Editing a minibinder against an archaeal CopG domain protein

The target is an archaeal ribbon-helix-helix protein, a CopG domain-containing protein.

Target sequence: MTTEMITFKLEDTFLKDVDSVVKNQGFHSRTEFIRNALREKVEEAKLKEAMIQIAKLKGSSNNNTSDKKLEEIRNKVFEEFEKNLK

Starting binder sequence: SFEENKEKVKNVVKKKSPSEIADYFLEKLEELKKLAEDKPDVASDIAEVLLELFDLTIEEMEELEKQ

Here is the predicted structure of the unmutated complex.
């Protein structure tokens, strides 16, 4: 609900590149393009951090779970993913 | 099966934003951390599957962008 304004400087040659992308890729404005780029970068960073942390937990135990039991876990995890993000 | 699970992922990436998907994985990470304190073997198995889900989700998101 709350928004804040930020300002920053870009080199004029880079800004020309930004404007070219805005025009050629059908963005409505510089602001729309910049917001989308920032959103994408934040999302990438969040996903990367989550993957790193999950990988640490995978490596924290030495267990020999059967293929059948892993498949049961897999089915449950994928089903919950689809269900919870509907 | 793999094909059924892939279809579930396709359905999610078509309907949900990358931000919503990222928040889901962060929530699952926090749940997994708590589980690992009490049941580390179970948490490890779930973590392995969550990485499979993550990798497939990234692949499907990239495929959707190519279309």

All structures and binding effects here are computed rather than measured, and may be mistaken.

The starting binder is our template, the design each candidate is built from and compared with. What does K33Q do, at a lysine that only grazes target Q53 and L57?

Result: Predicted affinity is about the same, and the template stays. Glutamine brushes the same pair, suggesting that this side chain contributes little.

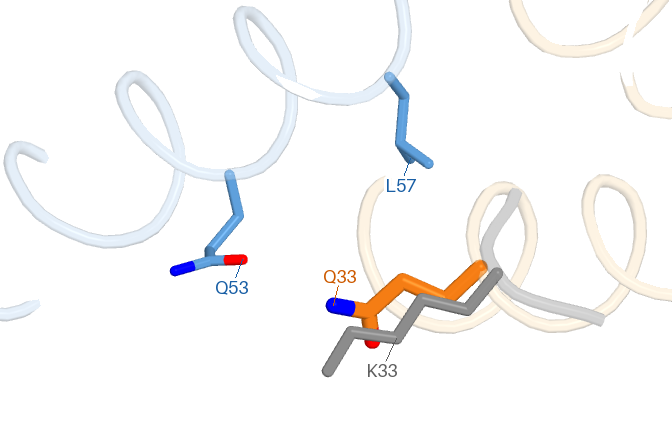
K33Q beside target Q53 and L57, with the old side chain gray, the new one orange and target residues blue. Throughout, dashed lines are the polar contacts of just the one model drawn; a bond that most other predictions lack is treated as absent in the text.

What about V12T/V49T/L51I? Binder V12 rests on target F81, E82 and L85, V49 on target I73, R74 and V77, and L51 on target I54, A55 and K58.

Result: The candidate is predicted to bind about equally well and is not kept. T12 retains only target F81, T49 trades target I73 for F78, and I51 keeps all three partners. Similar side-chain sizes may explain the tolerance.

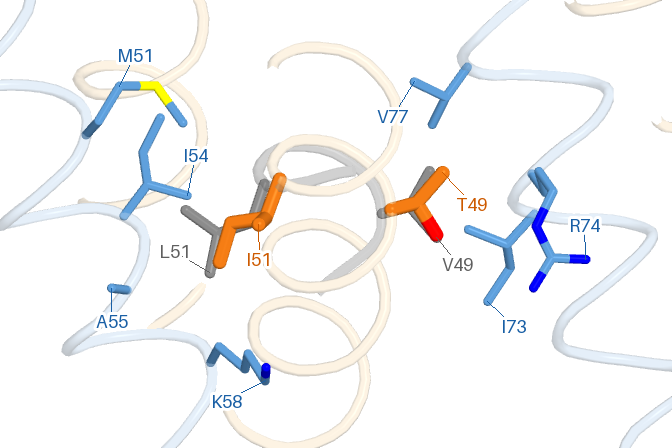
V49T and L51I with target I54, A55, K58, I73, R74 and V77.

Binder F25 touches target F81, E48 touches target K58, and F54 lies against target L47 and M51. How does F25V/E48M/F54T fare?

Result: These edits are expected to reduce affinity, so we drop them. V25 touches target L47 instead, M48 adds target L70, and T54 keeps only target M51. Removing two aromatic rings may thin the hydrophobic packing, though no edit is isolated.

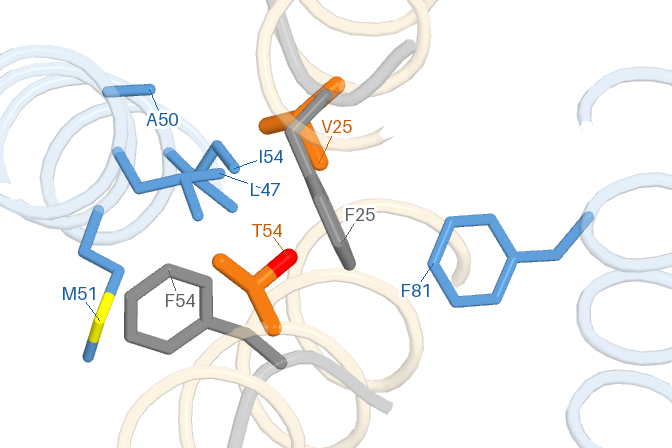
F25V and F54T among target L47, M51 and F81.

And F54Y alone, which adds a hydroxyl to the ring lying against target L47 and M51?

Result: Predicted affinity increases, and this becomes the template. Y54 keeps both partners, while binder F25 moves from target F81 to M51, and binder L29 and L32 gain target A50 and I54, respectively. Tyrosine may preserve the aromatic packing while letting its neighbors settle more closely.

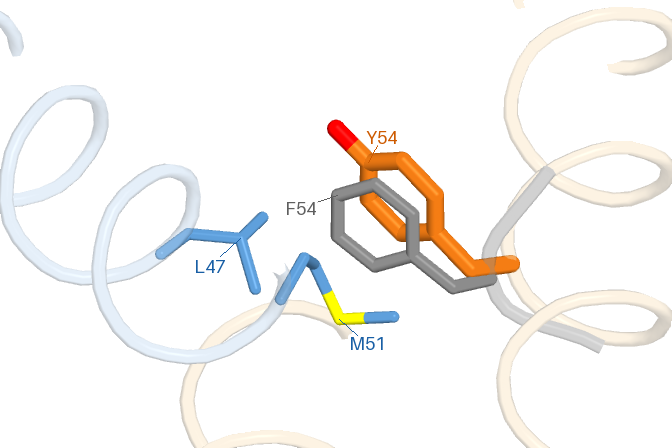
F54Y next to target L47 and M51.

In this template, binder K33 hydrogen-bonds to target Q53. What follows from K33P, within the second helix?

Result: The edit is predicted to impair binding and is discarded. P33 touches target L57, without the hydrogen bond. Since glutamine is tolerated here, the likely cause is proline itself, which lacks the backbone NH that a helix relies on.

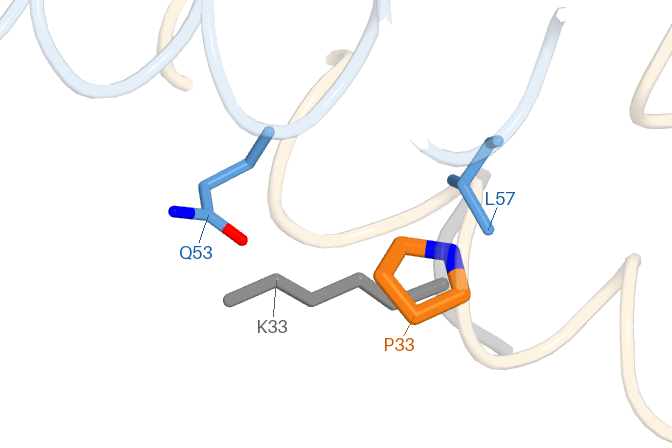
K33P with target Q53 and L57.

Binder E52, in the third helix, forms a salt bridge with target R74. What happens when E52Q removes the charge?

Result: Predicted affinity holds roughly steady, and E52 stays. Q52 hydrogen-bonds to the same arginine, which may compensate for the lost charge pair.

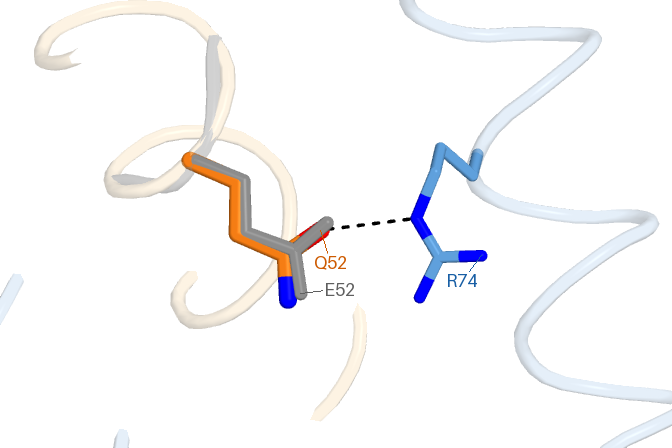
E52Q facing target R74.

Earlier in that helix, binder S44 rests against target K58 and hydrogen-bonds to its backbone. What would you expect from S44K?

Result: No real change in binding is predicted, so the template stands. K44 lies along target K58 and N63, but the backbone bond disappears, as does the bond from binder D41 to target S61. Gains and losses may cancel.

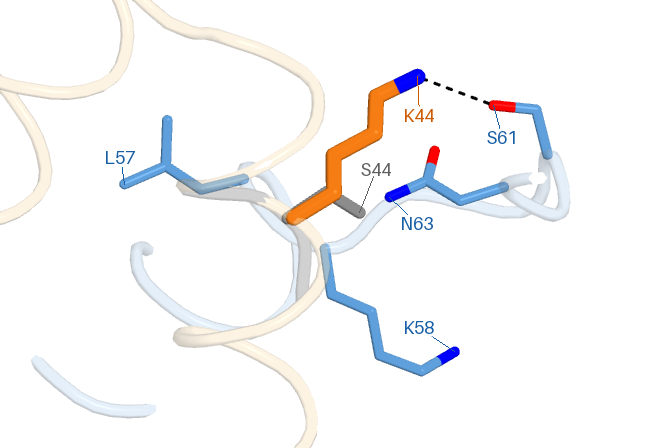
S44K near target L57, K58, S61 and N63.

What if that edit comes as part of L29S/S44K/E48A? Binder L29 touches target A50, Q53 and I54, while binder S44 and E48 both contact target K58.

Result: The combination is expected to enhance affinity, and all three edits join Y54 in the template. K44 now hydrogen-bonds to target S61, including its backbone. S29 keeps target A50 and I54, and A48 keeps target K58. Smaller side chains may let the lysine settle against the target loop, but S44K alone is neutral, and no single edit can take the credit.

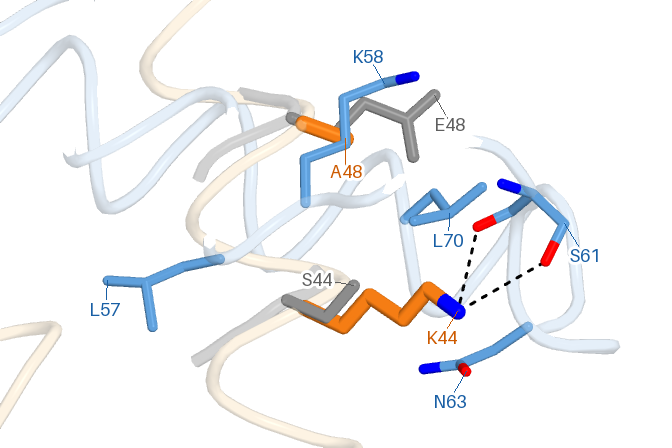
S44K and E48A with target K58, S61, N63 and L70.

Binder V49 sits against target I73, R74 and V77. What does trimming it with V49A do?

Result: Predicted affinity decreases, and valine stays. A49 keeps target R74 and V77 but loses I73. The tolerated threonine also loses that contact, so the likelier problem is that alanine fills too little space.

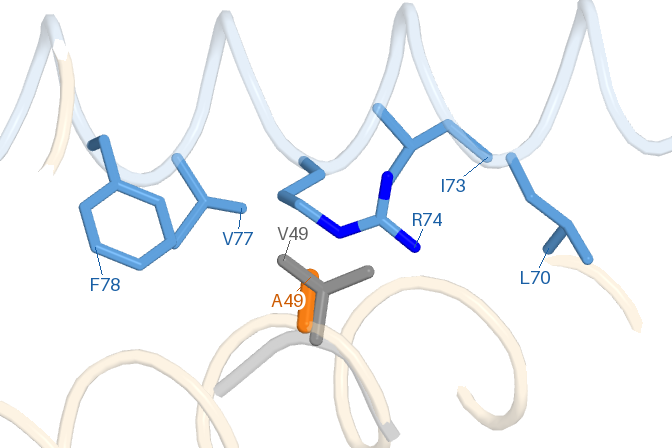
V49A among target L70, I73, R74, V77 and F78.

Binder K15, in the first helix, has no lasting contact with the target. Does K15R make a difference?

Result: The candidate is predicted to bind much as before and is not adopted. R15 hydrogen-bonds to the backbone of target E82 and L85 and touches K86. These contacts at the target's chain end may be too mobile to add much.

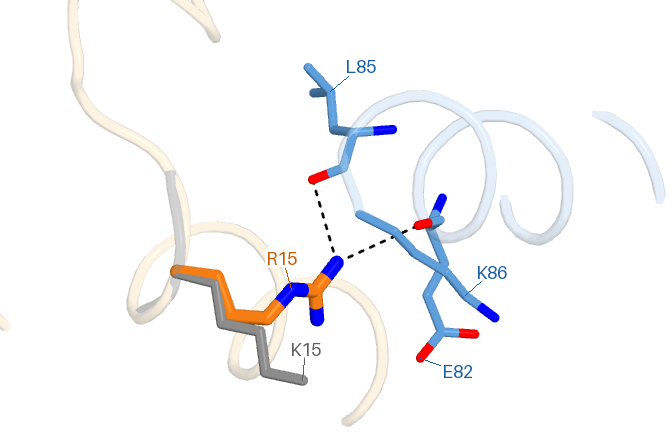
K15R beside target E82, L85 and K86.

How about K8E/F25T/L51Q? Binder K8 lies on target F78 and E82, F25 now on target L47 and F81, and L51 on target I54, A55 and K58.

Result: This candidate is predicted to bind far worse and is set aside. E8 brings a negative charge close to target E82, T25 exchanges target F81 for A50, and Q51 keeps only target K58. Repulsion and lost hydrophobic packing could both contribute.

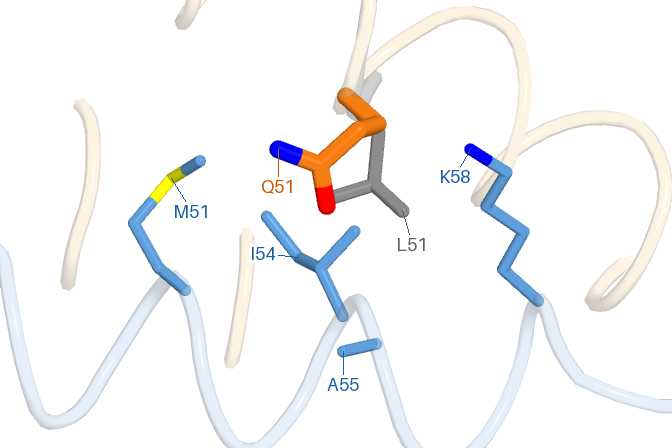
L51Q with target M51, I54, A55 and K58.

Binder L53 meets two target rings, F78 and F81. What comes of placing another ring there with L53Y?

Result: The edit is expected to reduce affinity, so leucine remains. Y53 hydrogen-bonds to the backbone of target R74 and touches V77 and F78, but leaves F81. Binder N5, K8 and N11 also lose contacts, suggesting that the bulky ring displaces the first helix.

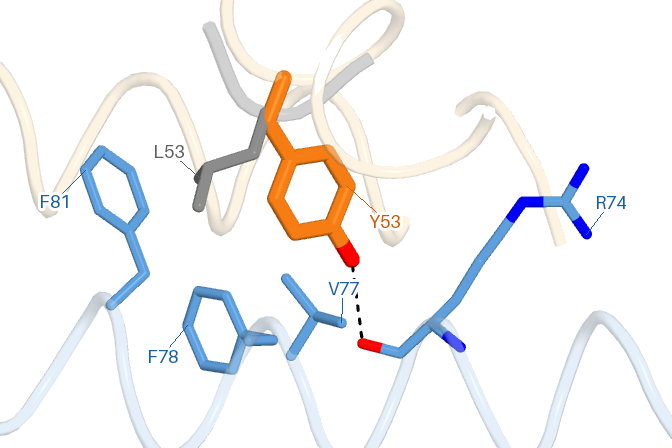
L53Y among target R74, V77, F78 and F81.

And L53V, which shortens that same side chain facing target F78 and F81?

Result: Predicted affinity is essentially unchanged, and we keep the template. V53 still reaches both rings, and binder L56 gains target F78. A compact hydrophobic residue seems sufficient here.

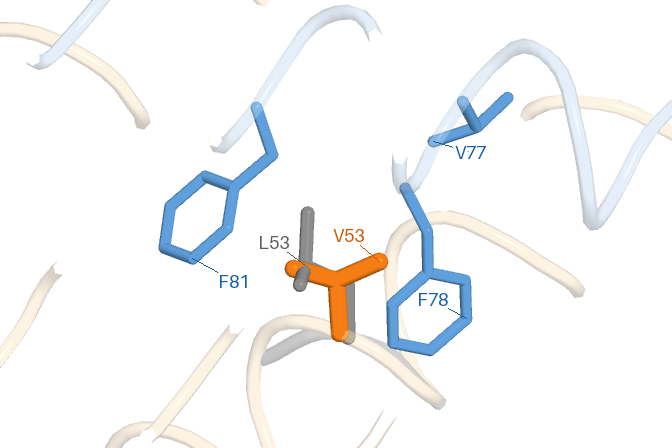
L53V against target V77, F78 and F81.

Binder N5 touches target F78, K44 engages target K58, S61 and N63, and V49 meets target I73, R74 and V77. Where does N5S/K44N/V49N take us?

Result: Together the edits are predicted to impair binding, and none is kept. S5 adds a hydrogen bond to target R74, but N44 only skims the target loop and N49 loses target I73. A weaker hold on the loop, or a polar amide in hydrophobic surroundings, may be responsible.

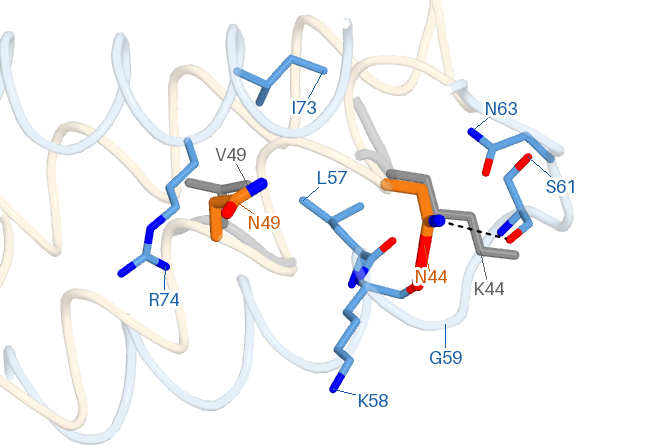
V49N and K44N with target K58, S61, N63, I73 and R74.

What about P18Y/D45N/L53I? Binder P18 touches target E43, and L53 touches target F78 and F81. Binder D45 hydrogen-bonds to target N63 and T65 and nestles against them, L70 and I73.

Result: Predicted affinity decreases sharply, and the template stays. Y18 adds target E44 and L47, I53 adds target V77, and N45 keeps both hydrogen bonds with less loop packing. Binder V9, S19 and A22 lose contacts, but these shifts do not clearly explain so large a drop.

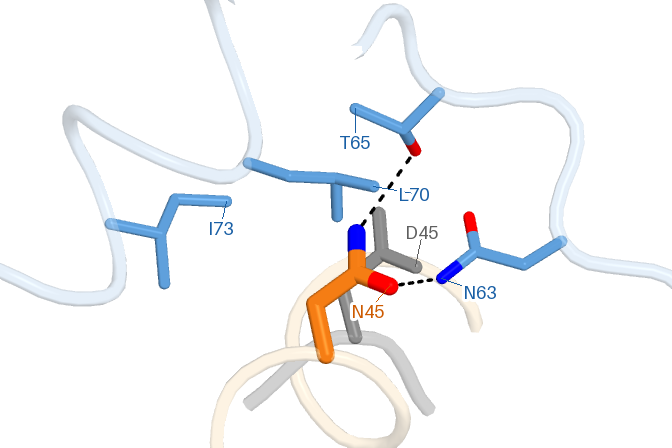
D45N beside target N63, T65, L70 and I73.

How does the more hydrophobic set Y24F/D45L/V49I fare? Binder Y24 lies on target F81 and L85, D45 bonds to target N63 and T65, and V49 meets target I73, R74 and V77.

Result: The set is expected to reduce affinity greatly and is dropped. F24 trades target L85 for E80, I49 adds target L70 and F78, and L45 touches only target T65, with no hydrogen bonds. Both candidates that replace D45 fare far worse, hinting that its carboxylate matters, though neither isolates it.

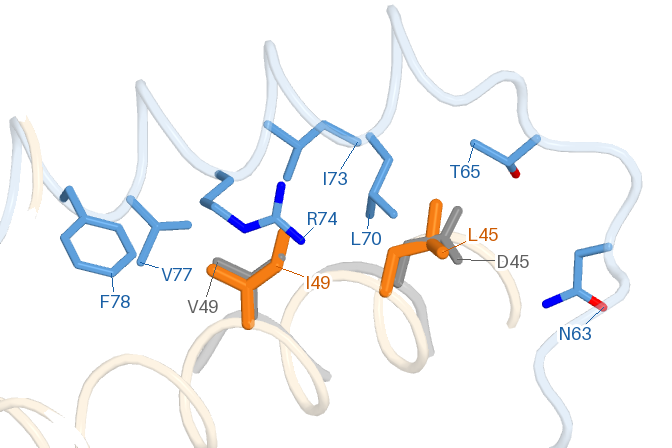
V49I and D45L with target N63, T65, L70, I73, R74, V77 and F78.

Binder V12 rests on target F81, E82 and L85. What does the extra carbon of V12I do?

Result: Binding is predicted to be about the same, and valine stays. I12 keeps the same partners, while binder N11 loses its hydrogen bond to target E82. The added bulk apparently finds nothing new to cover.

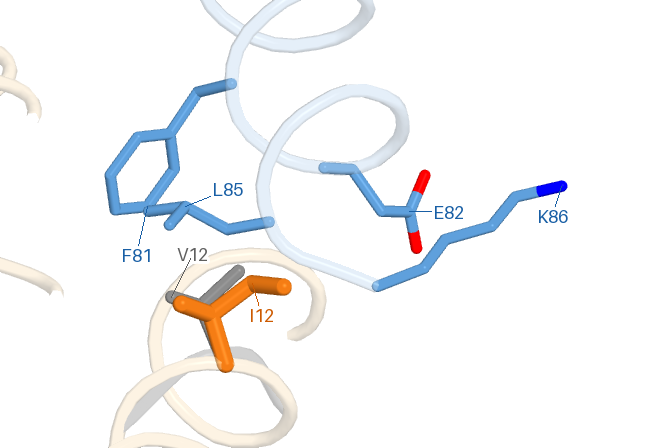
V12I near target F81, E82, L85 and K86.

The best design overall carries L29S/S44K/E48A/F54Y and is predicted to bind far better than the start, with a confidently modelled interface.

Final sequence: SFEENKEKVKNVVKKKSPSEIADYFLEKSEELKKLAEDKPDVAKDIAAVLLELYDLTIEEMEELEKQ

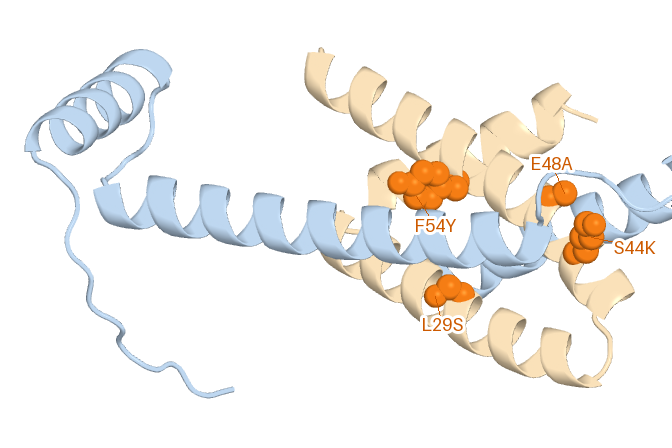
The final complex, with the target pale blue, the binder pale orange and the side chains of L29S/S44K/E48A/F54Y as orange spheres.

So what does this target want from a binder? The predictions favor hydrophobic cover for its helices. Binder V9, V12, Y24, F25 and L53 cover the patch around target F78 and F81, with leucine or valine suiting position 53. A branched side chain of valine's size suits binder position 49, against target R74 and V77, and leucine or isoleucine at 51 meets target I54 and A55. Tyrosine is favored at binder position 54, where in the final model it touches target L47 and M51 and hydrogen-bonds to the L47 backbone.

At the target loop containing S61, N63 and T65, the predictions favor polar partners: binder D45, and K44 when accompanied by the small S29 and A48. They disfavor proline at binder position 33, alanine at 49 and tyrosine at 53. On the weaker evidence of combined edits, they also argue against replacing binder D45, shrinking binder F25, or placing a negative charge beside target E82.